Q: A histidine sits beside a phenylalanine on a helix of our target, an anti-sigma-28 factor FlgM C-terminal domain-containing protein from a Calditrichota bacterium. The binder is a nanobody.

Target: MKKLISENTIEELYNSGKMRLEVDMADTIVTPQAQNSAQKLGVELVEIKTKSKVSYADKQKIINEVQKHFSGGRFSKSKIENAIHNVLAGLNDLS

Starting binder: QVQLVESGGGLVQAGGSLRLSCAASRSISSFFQMGWYRQAPGKQRELVADIDILGSTNYADSVKGRFTIARDNAKNTAYLQMNSLKPEDTAVYYCNAAYFPSRDYELWGQGTQVTVSS

The predicted pose of the binder on its target:
Amino acid sequence: MKKLISENTIEELYNSGKMRLEVDMADTIVTPQAQNSAQKLGVELVEIKTKSKVSYADKQKIINEVQKHFSGGRFSKSKIENAIHNVLAGLNDLS
Amino acid sequence: QVQLVESGGGLVQAGGSLRLSCAASRSISSFFQMGWYRQAPGKQRELVADIDILGSTNYADSVKGRFTIARDNAKNTAYLQMNSLKPEDTAVYYCNAAYFPSRDYELWGQGTQVTVSS
């Protein structure tokens, strides 16, 4: 689920004295009302790109592939789960 | 970026031994699979040996019983012990690491030359 930036979000930032909000458009929905409010109140919406994050679906695909690779009954469930955790930890190298 | 650096290649007489090392710039504990490939002049690159995250190994038929692959997570290094070397083993040897079974994300070293004289 994408993050939602609403009119209330902009108003709360303005009232707290924050005049700048960084937004990753790949992960965030900014409503038209929020855009209008930011322009009216002088709150700057700055588009950023964070590093690509592996989606939940991509992680599940990786988990399934590792489980399938080791699906001969030669290894315990806990060994396979540890292998999966180690493989998923390697995603930090890719971001 | 994680990097793989091979070492241990060189010139050796037939019947001799070499041990290749592949040092990673980060932990190798997260690699689903590491392996060695080789390419002789005019030939396609071929798998020599690989080892997965749980230690299961696979070898090309031409090297079984002569070569042994290992990974040492504490040293961030994979090894290929090559015994009873033959002139046919002459090639550039490349280290490879795959993050996942699909191999969509993999790393290659620059290669090390192994030359076996008769």

How do they meet?

A: All structures and binding effects here are computed, with nothing measured. Numbering runs sequentially along each chain. The binder's CDR1 and CDR2 gather around that pair, target H69 and F70, while CDR3 lies against target I62, E65 and L94.

Q: What's Y105->M, in the binder's CDR3, likely to do to binding?

A: Likely diminish it sharply. Methionine still touches target L94, but binder contacts with target N86, G90 and D93 are lost elsewhere. A flexible chain may brace the loop less well than a ring.

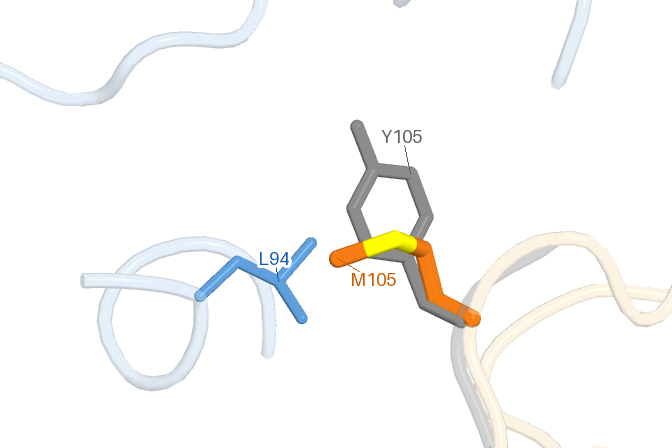
Y105->M beside target L94, with old side chains gray, new ones orange and target residues blue. In every panel, a dashed line is a polar contact in that particular model; a bond that most other predictions lack is treated as absent in the text.

Q: Should I53->V in CDR2 with P101->T in CDR3 be considered a gain-of-binding variant?

A: No, it is predicted to lose heavily, and no reliable pose emerges. In the template, our best design so far, I53 rests on target F70 and A83, and P101 on E65 and V66. Valine is shorter and threonine lacks proline's rigidity; either could be responsible.

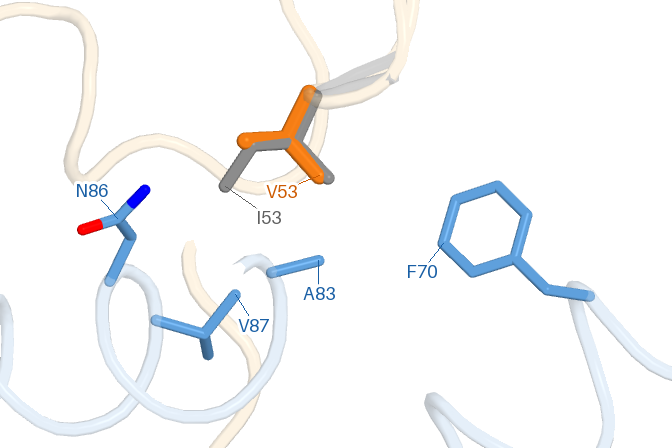
I53->V laid onto the template's pose, near target F70 and A83.

Q: I'm tempted to drop Q33->F, in CDR1. Would that mean missing a better binder?

A: Yes, it is predicted to bind better and becomes the template. Glutamine makes no stable target contact, whereas phenylalanine lies against target H69. That ring packing apparently outweighs losing binder S30's hydrogen bond to the backbone of target N86.

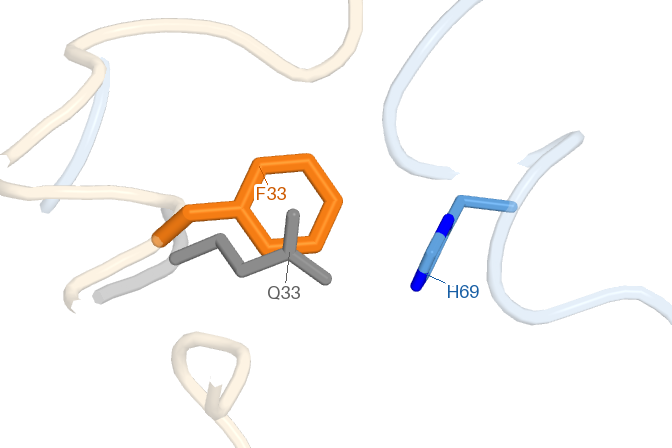
Q33->F beside target H69.

Q: What are S29->Y in CDR1 and Y99->I in CDR3 likely to do together?

A: Likely weaken binding greatly. Position 29 goes from grazing target N86 to touching L94. Position 99 trades L94 and a hydrogen bond to D93 for L91, and binder F100 and Y105 also leave L94. CDR3 seems to shift, though neither edit can be singled out.

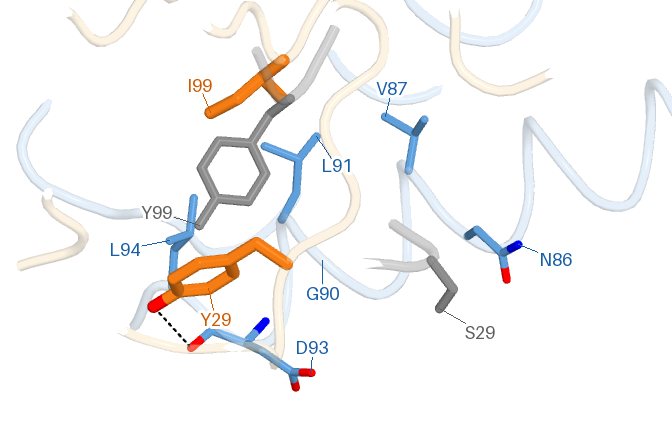
Y99->I and S29->Y near target N86, L91, D93 and L94.

Q: Does S29->D with L54->I, in CDR2, count as a gain-of-binding candidate?

A: No, the prediction is far worse, with no dependable pose. Binder L54 normally nestles among target F70, F75 and A83. Isoleucine branches nearer the backbone and may fit poorly, but the new charge at 29 could also matter.

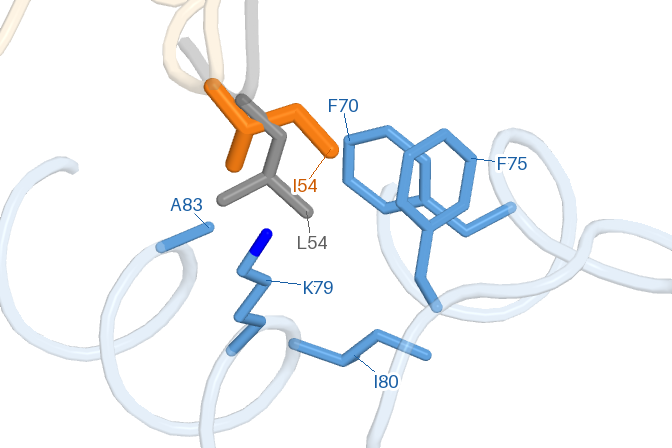
L54->I near target F70, F75 and A83.

Q: Would skipping F32->A, in CDR1, mean missing a better binder?

A: No, predicted binding falls steeply and the pose becomes uncertain. F32 spans target V66, H69, F70 and V87. A methyl group cannot cover that surface, which suggests the ring is an anchor.

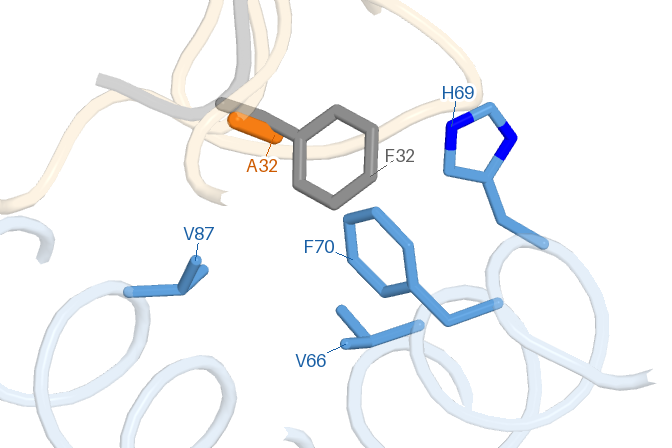
F32->A near target V66, H69, F70 and V87.

Q: What's Y105->F likely to do?

A: Likely nothing much, so the template keeps tyrosine. Both rings touch target L94. Given the methionine result, the ring seems to matter more than its hydroxyl.

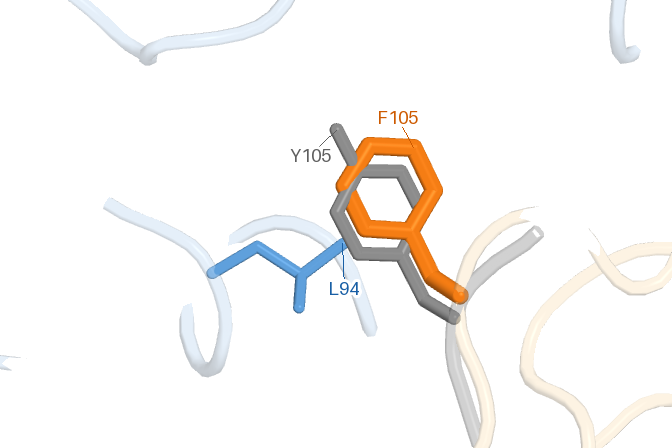
Y105->F beside target L94.

Q: Should S30->G, F100->D and Y105->F together be considered a gain-of-binding variant?

A: Yes, they gain predicted binding, and all enter the template. Position 30 still only skims the target. D100 keeps target I62 but gives up V87, L91 and L94, and sits near the like-charged E65. Meanwhile F105 extends to target V54, D58 and I62, binder S102 hydrogen-bonds to E65, and binder D104 pairs with K61. CDR3 may be resettling favorably, but the credit belongs to the combination.

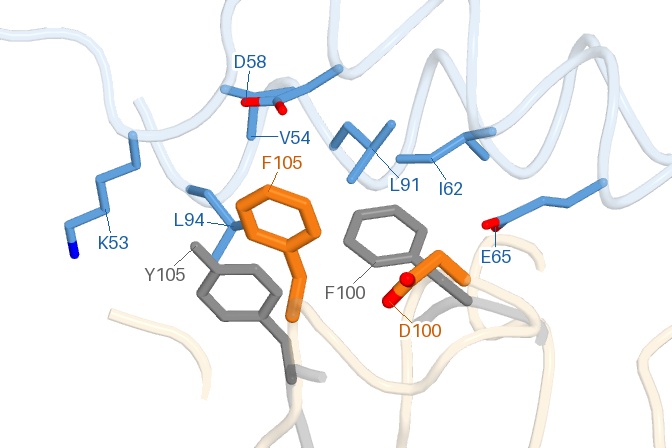
F100->D and Y105->F near target V54, D58, I62, E65 and L94.

Q: If I drop L54->W, do I miss a better binder?

A: No, it is expected to bind far less well. Tryptophan keeps leucine's partners and adds target K79 and I80, but binder F33 and D52 lose H69, and D52 also leaves F70. The bulk probably pushes its neighbors out of place.

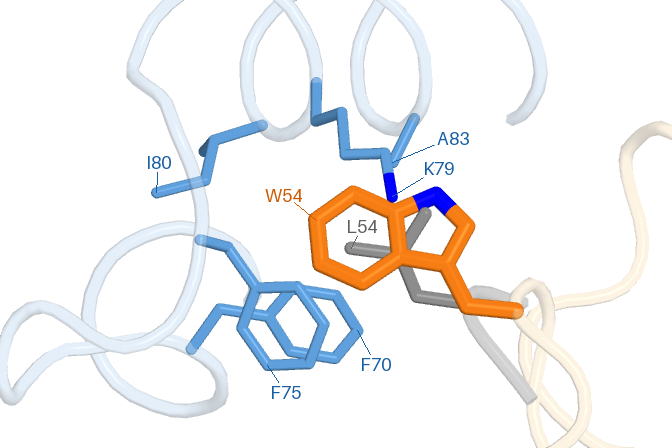
L54->W among target F70, F75, K79, I80 and A83.

Q: What are F32->Y, P101->D and F105->I likely to do?

A: Likely diminish binding severely, leaving no trustworthy pose. They add a hydroxyl by target F70, put an acid by target E65, and remove the ring lying on I62 and L94. Any of these might hurt.

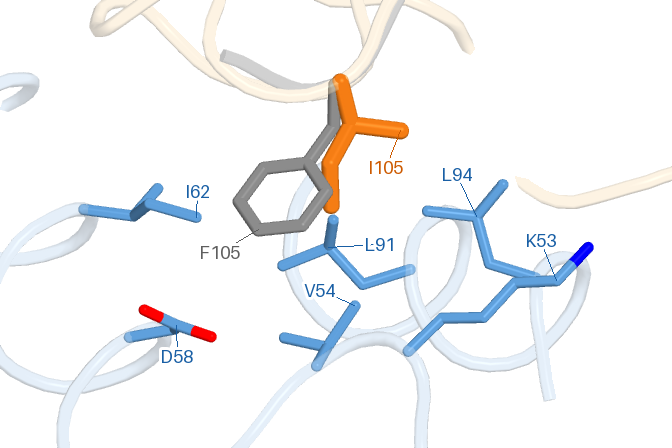
F105->I laid onto the template's pose, near target V54, I62 and L94.

Q: Is Y99->N a gain-of-binding edit?

A: No, the modelled loss is large. Asparagine keeps target L91 and L94 but loses G90, and binder F105 slips off D58 and I62. A small polar group probably fills this greasy patch poorly, and a new hydrogen bond from binder R26 to target D93's backbone does not compensate.

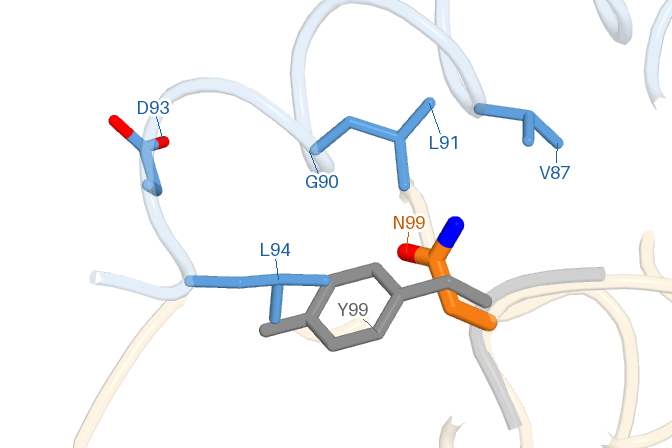
Y99->N near target G90, L91 and L94.

Q: I'm inclined to leave out D52->K, in CDR2. Would I miss an improvement?

A: No, predicted binding declines sharply. Lysine hydrogen-bonds to target H69 as aspartate does, but loses F70, and binder F33 comes off H69. The longer, positive chain may crowd this corner.

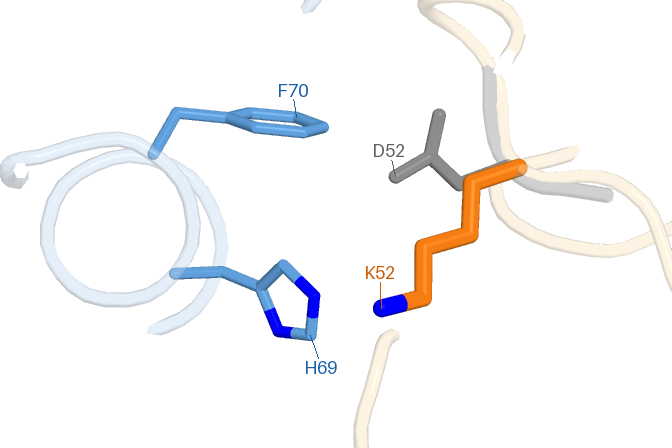
D52->K beside target H69 and F70.

Q: What's R26->H, in CDR1, likely to do?

A: Likely very little, and arginine stays. The salt bridge to target D93 dwindles to a faint touch, so that pairing seems to contribute little.

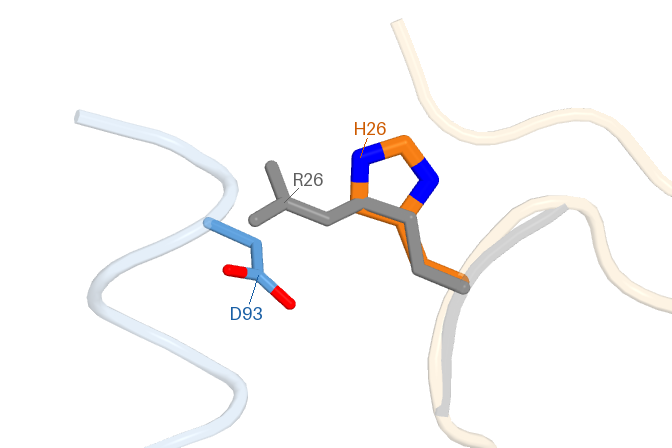
R26->H near target D93.

Q: Should G30->H be considered a gain-of-binding variant?

A: No, it is predicted to be about neutral, so glycine remains. Histidine settles against target N86, A89 and G90, where glycine hardly touches anything. The contacts don't explain why this brings no benefit.

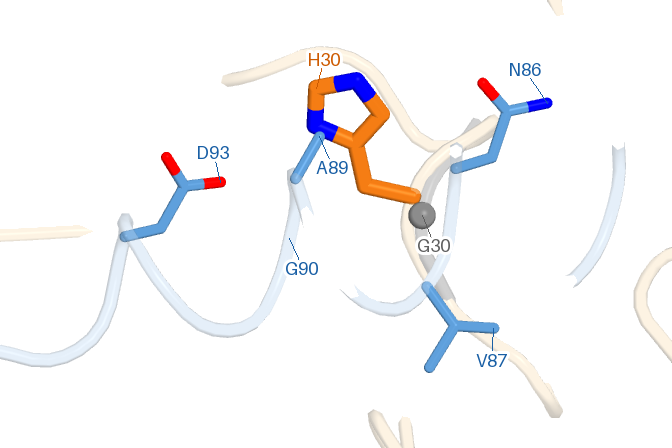
G30->H near target N86, A89 and G90.

Q: I'm tempted to drop S56->E in CDR2 with D104->R in CDR3. Would that mean missing a better binder?

A: Yes, the pair is predicted to bind better and joins the template. At 56, a hydrogen bond to target R74 becomes a salt bridge, with packing on R74 and F75. At 104, aspartate pairs with target K61 but lies near E65, whereas arginine bridges to E65. Better charge matching plausibly explains the gain, though the edits' shares are unknown.

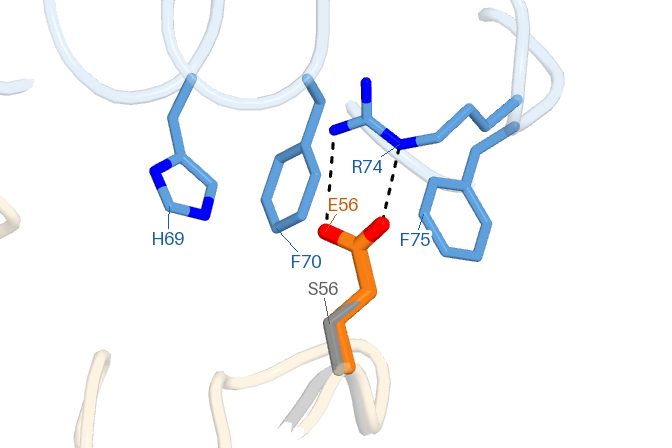
S56->E near target R74 and F75.

Q: What are F32->Y and D100->V likely to do?

A: Likely reduce binding greatly. Valine keeps target I62 and removes the like charge near E65, and tyrosine adds a hydrogen bond to target H69. However, binder F33 loses H69, D52 loses its hydrogen bond there, and S102 loses E65. The hydroxyl may compete for the histidine, but neither edit is tested alone.

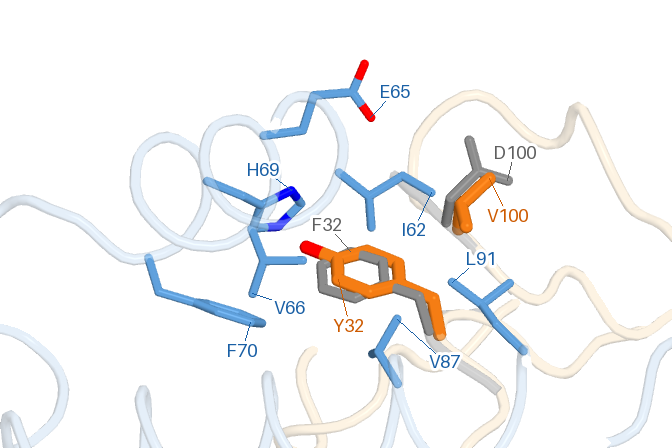
F32->Y and D100->V near target I62, E65, H69 and F70.

Q: Which design comes out best?

A: The template carrying S30->G, Q33->F, S56->E, F100->D, D104->R and Y105->F. It has a confidently modelled interface and is predicted to bind far better than the start.

Final binder: QVQLVESGGGLVQAGGSLRLSCAASRSISGFFFMGWYRQAPGKQRELVADIDILGETNYADSVKGRFTIARDNAKNTAYLQMNSLKPEDTAVYYCNAAYDPSRRFELWGQGTQVTVSS

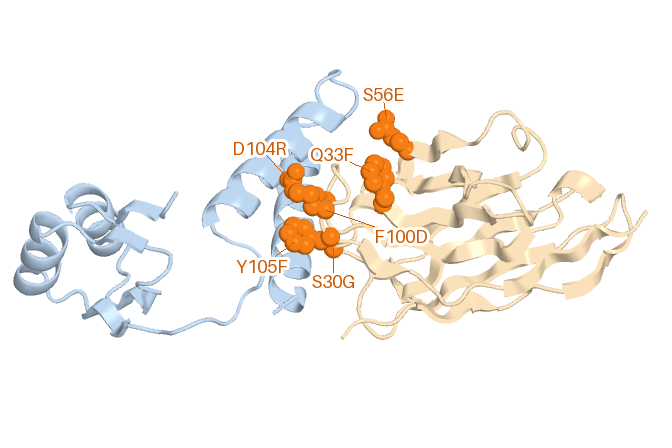
The final complex, with the target pale blue, the binder pale orange and changed side chains as orange spheres.

Q: What does this target want from a binder?

A: Around target H69 and F70, the predictions favor phenylalanines at binder 32 and 33, a short acid at 52, and aliphatic side chains at 53 and 54, with leucine at 54. In CDR3 they favor rings at 99 and 105, covering target L91, L94 and I62. The best design also keeps P101 and offers complementary polar groups: E56 for target R74, and S102 and R104 for target E65. Its D100 has support only as part of a combination.

Binder positions 26 and 30 look tolerant. The predictions argue against removing the rings at 32, 99 or 105, and against bulk at 52 or 54, where new contacts come at the expense of those around target H69.